Shaping a minibinder against a cupin domain protein

The target is a cupin type-2 domain-containing protein from the Cyanobacteriota/Melainabacteria group, possibly a single domain of it. The site takes in its N-terminal segment and a surface of strands and loops that mixes charged and hydrophobic side chains.

The target sequence is: MKRNVNYLLIAALCWTGLAAGAAAEPASVAAQRAAGPSAHQISQQIEYQAERPAKKVLFATPHYELILFAFDKGQNLPEHTEPFAAYVQLLEGEGILTLAGREIPLKAGEGFSLPADIPHGIKAPGRFKMLLLKQAGGH

We start from this 63-residue minibinder: MEIELFDDKKKGYYAKVTRLGLIVYYFYNPETKRFEGSFKKPEKYSKEKSAEDLLDYILYGSP

However plausible they look, all structures and binding effects here are predictions, not measurements. Each candidate adds mutations to the best binder so far, which we call the template, and is compared with it.

We begin with Gly37Leu in the binder's fourth strand, where glycine forms a backbone hydrogen bond with target Thr81. This variant's predicted engagement with the target fades sharply, and the template stays. No reliable bound arrangement emerges, but there may be too little room for leucine where the backbones meet.

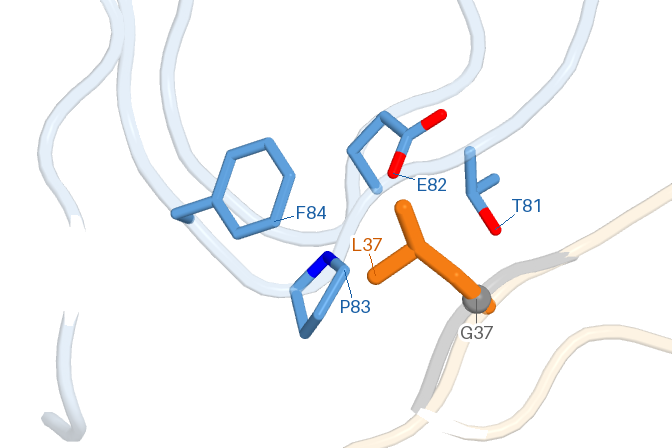
Gly37Leu is overlaid on the template's pose near target Thr81 to Phe84, with the old side chain gray, the new one orange and target residues blue. Each close-up shows one of several predicted models, with close polar atoms joined by dashes; the discussion ignores those that don't recur across predictions.

The next candidate pairs Leu5Ile with Arg34Pro. Leu5 grazes target Arg3, while Arg34 rests against target Glu79, His80 and Pro119. Predicted binding deteriorates, and neither is kept. The binder's placement becomes uncertain. Proline lacks a backbone NH and may distort the fourth strand, though its effect is not isolated.

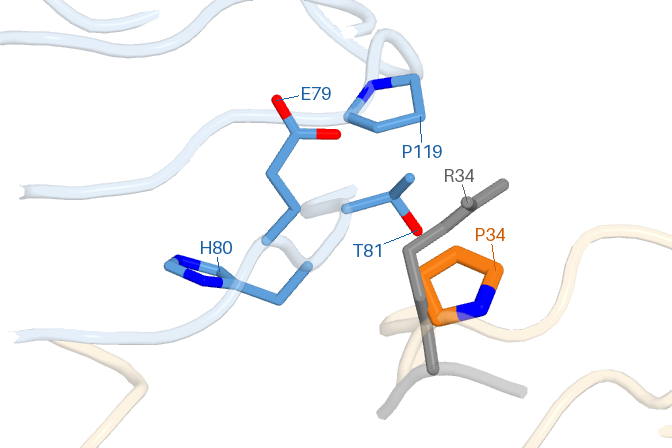
Arg34Pro is shown with target Glu79, His80, Thr81 and Pro119.

Met1Asp changes the binder's first residue, which has no stable target contact. With it in place, the binder is expected to bind about the same, so the template stands. Aspartate finds no lasting partner either.

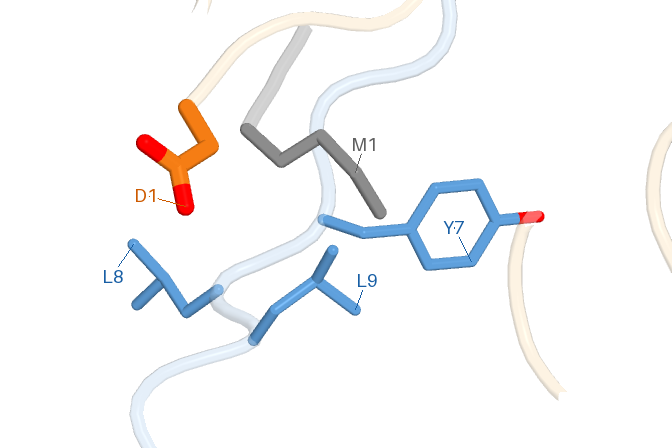
Met1Asp is shown with target Tyr7, Leu8 and Leu9.

Now consider Asp7Glu in the first strand and Gly61Ala in the helix. The old residues brush target Arg3 and Leu77, respectively. Modelled engagement intensifies, and this candidate becomes the template. Glu7 makes a backbone hydrogen bond with target Met1, and Ala61 packs against target Leu77. Binder Ser62 also gains a hydrogen bond to target Lys55. Better strand pairing or the added methyl group could be responsible.

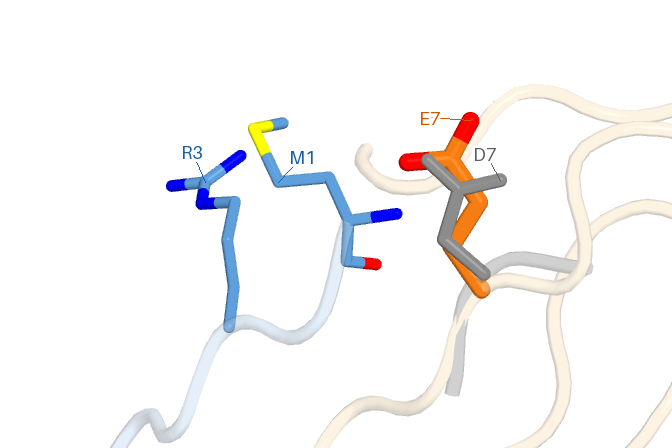
Asp7Glu is shown with target Met1 and Arg3.

Phe6Glu comes with Arg19Trp. Phe6 lies against target Lys2, and Arg19, in the second strand, forms a salt bridge with target Glu65. Computed binding deteriorates greatly, and both are dropped. The model cannot place the binder confidently. Losing the charge pair is a reasonable suspect, as is losing the phenylalanine's packing.

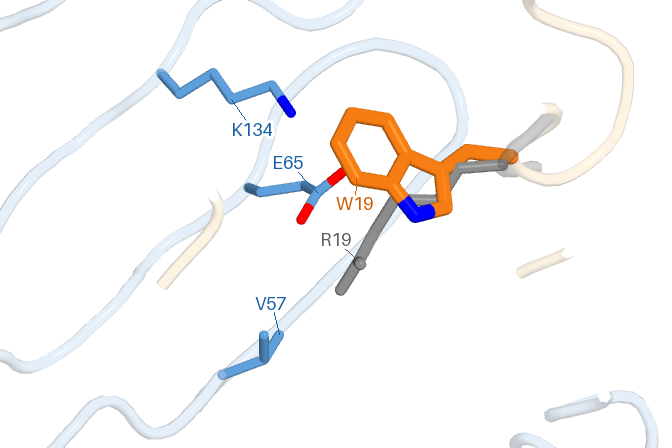
Arg19Trp is overlaid on the template's pose near target Val57, Glu65 and Lys134.

Leu20Phe enlarges a loop residue that touches target Ala60 and Thr61. The resulting binder is predicted to bind about as well, and leucine stays. The ring also reaches target Pro62, but gains and losses elsewhere may cancel out.

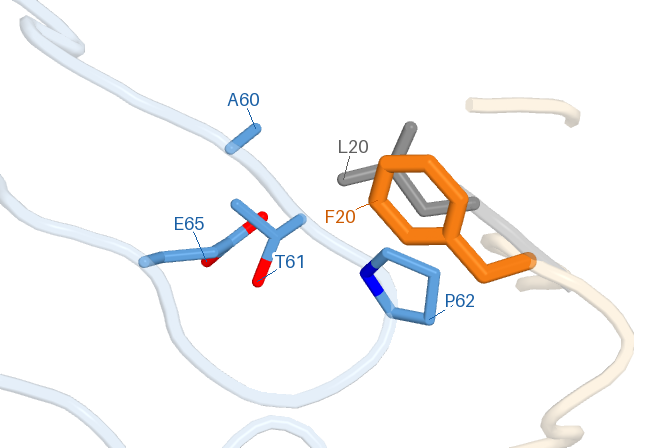
Leu20Phe is shown with target Ala60, Thr61, Pro62 and Glu65.

Glu36Val, Tyr57Lys and Ala61Gly arrive together. Glu36 skims target Thr81, and Ala61 touches target Leu77. Tyr57, in the helix, packs against target His80 and hydrogen-bonds to target Glu82. Engagement is expected to fade steeply, leaving the template unchanged. No dependable complex is predicted. Since the starting design tolerates Gly61, suspicion falls more on losing tyrosine's ring and hydroxyl, though Glu36Val may contribute.

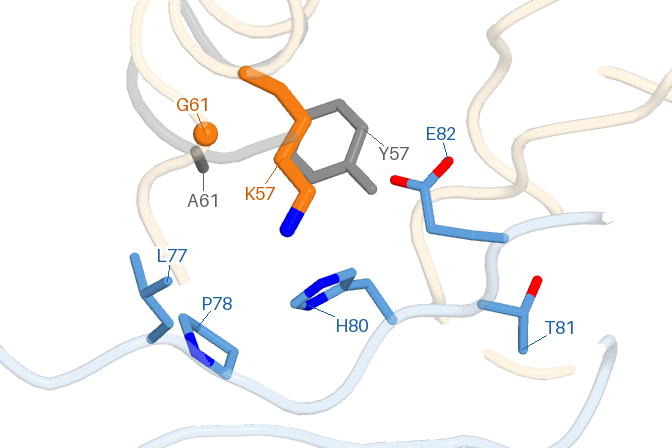
Tyr57Lys and Ala61Gly are overlaid on the template's pose near target Leu77, His80 and Glu82.

Ser38Ala removes a hydroxyl from a fourth-strand residue that only just reaches target Pro83. Modelled binding remains comparable, and serine stays. Alanine makes the same faint contact, suggesting that the hydroxyl adds little.

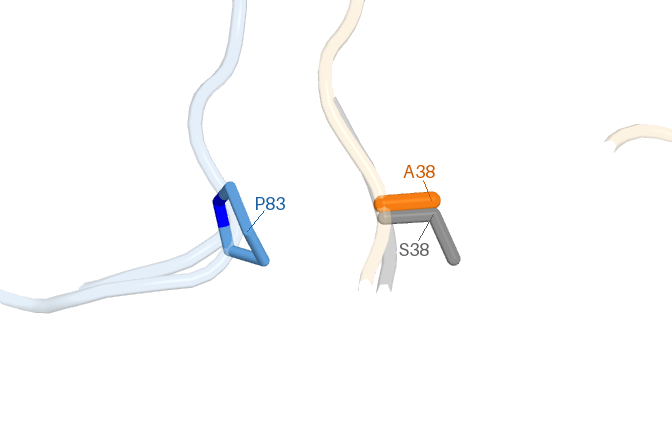
Ser38Ala is shown with target Pro83.

Arg19Tyr and Tyr60Leu replace the salt-bridge partner of target Glu65 and a helix residue lying against target Arg52. With both in place, the binder is predicted to bind far worse, so neither is kept. Its position is unresolved. Tyrosine cannot supply arginine's charge, and leucine offers target Arg52 no aromatic face, so either loss could matter.

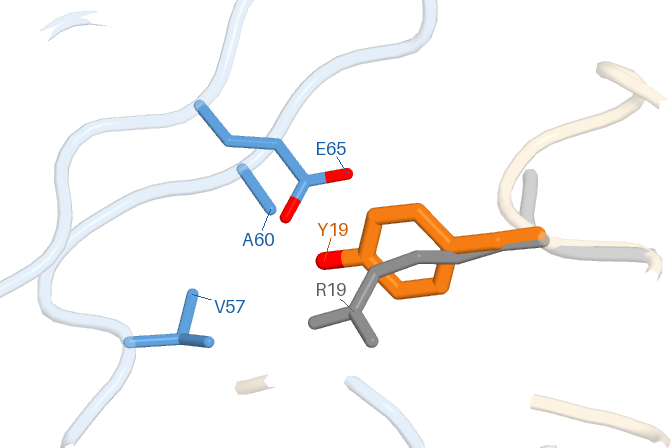
Arg19Tyr is overlaid on the template's pose near target Val57, Ala60 and Glu65.

Ser38Val and Tyr60Val alter the light contact with target Pro83 and the packing against target Arg52. Computed engagement falls a long way, and the template stands. Again there is no trustworthy pose. Losing Tyr60 is common to this candidate and the previous one, and valine suits helices poorly, but Val38 cannot be cleared.

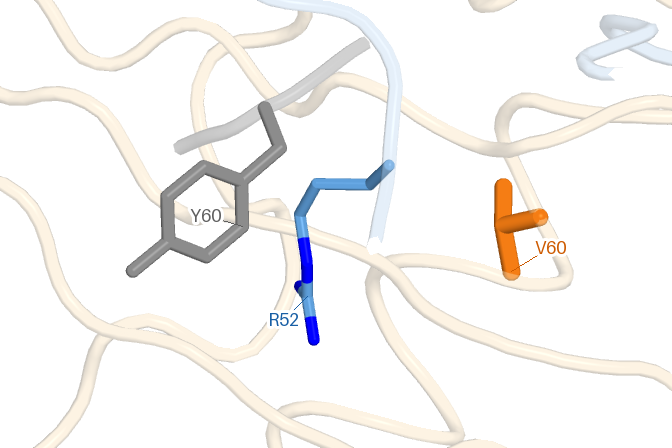
Tyr60Val is overlaid on the template's pose near target Arg52.

Next come Ile3Thr and Phe39Met. Ile3 pairs its backbone with target Val5 and leans on target Tyr7, while the loop residue Phe39 meets target Pro83, Gly137 and Gly138. Predicted binding deteriorates, and both are discarded. Thr3 merely brushes target Asn6 and Tyr7, whereas Met39 packs against target Pro83 and Phe84. A loosened first strand is one possible cause.

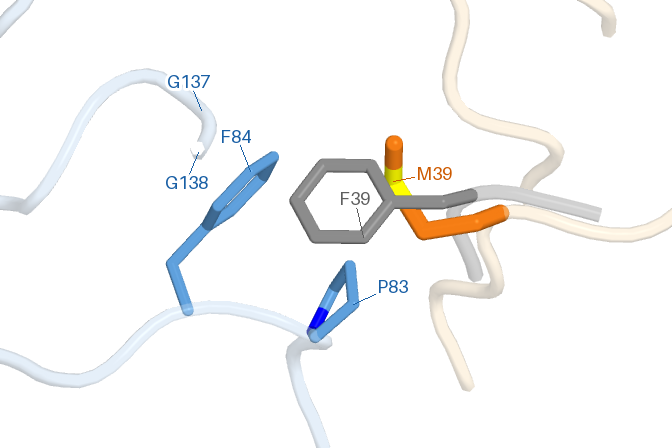
Phe39Met is shown with target Pro83, Phe84, Gly137 and Gly138.

Pro63Ile changes the binder's C-terminal residue, which touches target Glu82, Phe84 and Leu132 and hydrogen-bonds to target Lys134. With isoleucine in place, the binder is predicted to bind better and becomes the template. Ile63 settles among target Phe69, His80, His120, Ile122 and Met130, its backbone hydrogen-bonding to both histidines. A branched hydrophobic side chain probably fills this largely nonpolar pocket well enough to offset the contacts lost by binder Ala61 and Ser62.

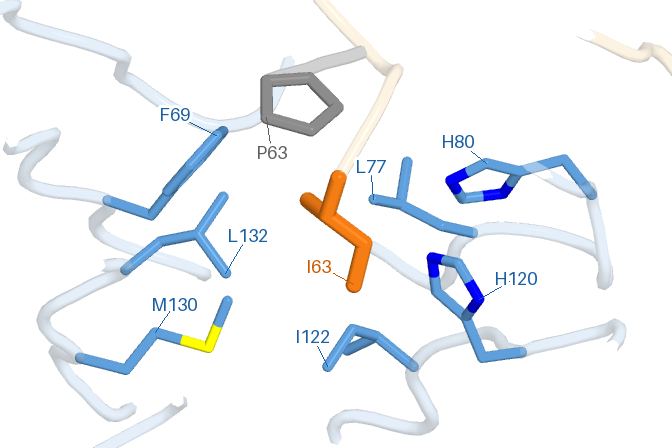
Pro63Ile is shown with the old binder overlaid on the new pose, among target Phe69, His80, His120, Ile122 and Met130.

Met1Arg is paired with Asp56Val. In this template Met1 rests on target Leu9, and Asp56 grazes target Arg52. Modelled engagement remains steady, and neither is adopted. Arg1 forms a salt bridge with target Glu65 but also approaches target Lys55, so repulsion may offset attraction. Val56 still only grazes target Arg52.

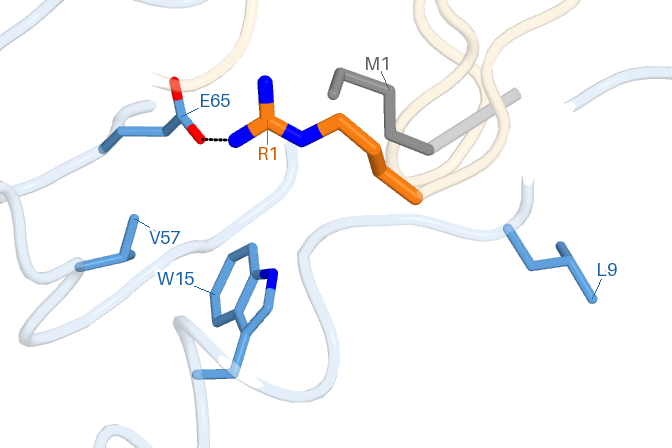
Met1Arg is shown with target Leu9, Trp15, Val57 and Glu65.

Another candidate combines Tyr13Phe, Thr18Ile and Leu22Asn. The first two positions, in the second strand, have no stable target contact, while Leu22, in the third, touches target Phe84 and Ala136. Computed binding improves, and all three enter the template. Asn22 retains only the Phe84 contact, and Phe13 and Ile18 still lack target partners. Binder Arg19 gains a salt bridge to target Glu82, though it nears target Lys55, and binder Leu20 trades target Thr61 for Tyr64. The benefit may be indirect, and no single mutation can claim it.

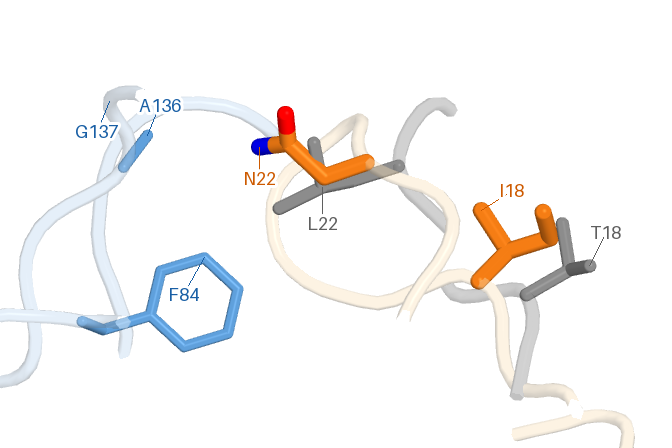
Leu22Asn and Thr18Ile are shown with target Phe84, Ala136 and Gly137.

Now take Lys9Arg, Leu20Ile and Ile63Phe. Lys9 sits near the like-charged target Arg3, Leu20 contacts target Tyr64, Glu65, Phe84, Lys134 and Ala136, and Ile63 occupies the pocket. With these mutations, the binder is predicted to bind worse, so the template stays. Arg9 has no steady partner, Ile20 packs only against target Pro62, and binder Arg19 loses its bridge to target Glu82. Phe63 reaches more of the pocket, including target Leu97 and Leu114, but the losses around binder positions 19 and 20 may outweigh that.

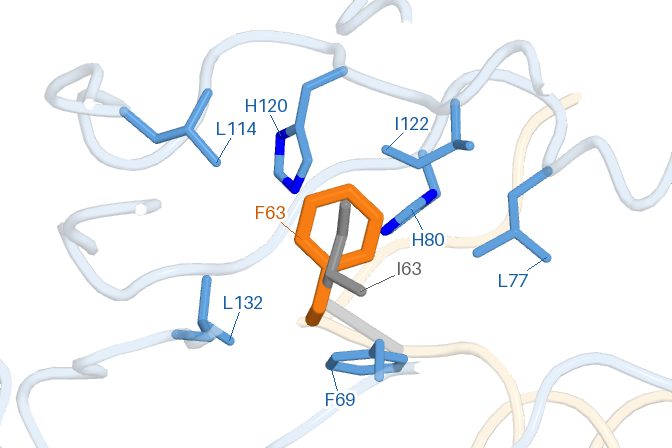
Ile63Phe is shown with target Phe69, His80, Leu114, His120 and Ile122.

Tyr26Phe, Phe35Tyr and Glu36Lys alter the third and fourth strands. Tyr26 packs against and hydrogen-bonds to target Glu82. Phe35 pairs its backbone with target Thr81, which Glu36 brushes. Engagement is expected to fade greatly, and all three are dropped. The Thr81 contacts persist, but Phe26 scarcely reaches target Glu82, and binder Arg19 loses its bridge there too. The missing hydroxyl may unravel this polar network, although it is not tested alone.

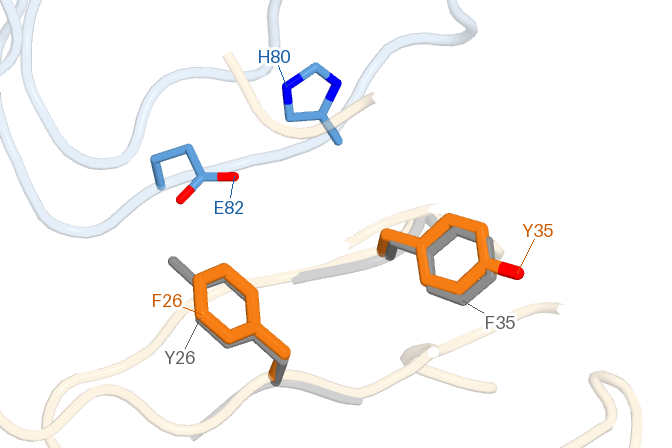
Phe35Tyr and Tyr26Phe are shown with target His80 and Glu82.

Phe6Leu replaces a first-strand ring that now lies against target Asn4. Predicted binding remains comparable, and phenylalanine stays. Leucine only skims target Lys2, Arg3 and Asn4, suggesting that close aromatic packing is dispensable here.

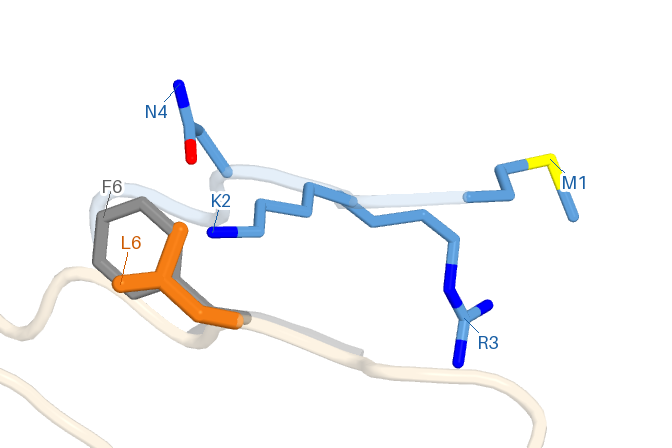
Phe6Leu is shown with target Met1 to Asn4.

Glu2Asp and Glu43Lys change two loop residues. Glu2 lightly touches target Leu8 and Leu9, and Glu43 has no steady partner. With both mutations, the binder is expected to bind about the same, so the template stands. Neither new residue holds a target contact, which probably explains the indifference.

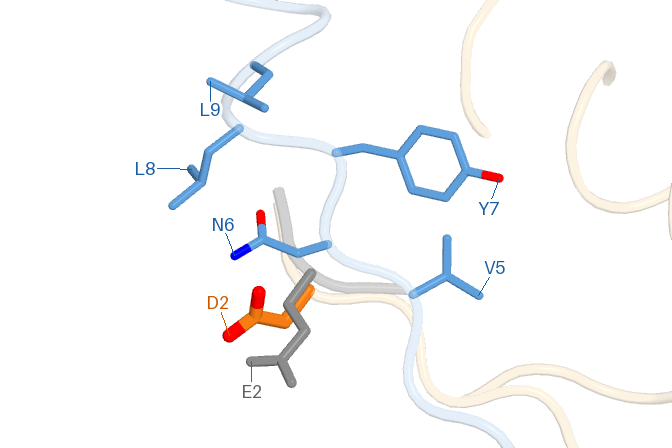
Glu2Asp is shown with target Val5 to Leu9.

The best design carries Asp7Glu, Tyr13Phe, Thr18Ile, Leu22Asn, Gly61Ala and Pro63Ile. It is predicted to bind far better than the start, with a confidently modelled interface.

Its sequence is: MEIELFEDKKKGFYAKVIRLGNIVYYFYNPETKRFEGSFKKPEKYSKEKSAEDLLDYILYASI

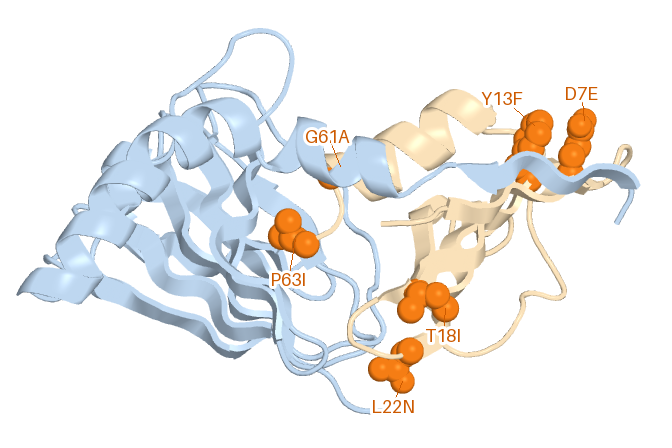
The whole final complex is shown with the target pale blue, the binder pale orange and side chains that differ from the start as orange spheres.

The predictions favor a binder whose fourth strand pairs with target Thr81 through the backbone at positions 35 and 37, with glycine at 37. They also favor isoleucine over proline at binder position 63, in the pocket around target Phe69, Ile122 and Met130. Single mutations support both residue choices.

With less certainty, they favor binder Tyr26 and Tyr57 donating hydrogen bonds to target Glu82, binder Arg19 bridging target Glu65 and Glu82, and binder Tyr60 lying against target Arg52. Hydrophobic side chains at binder positions 20, 24 and 39 cover the patch around target Phe84. The changes to avoid are bulk at binder position 37 and, judging from combined mutations, proline at 34 or loss of Arg19 or those tyrosines. An extra salt bridge or a wider spread of contacts does not by itself ensure better predicted binding.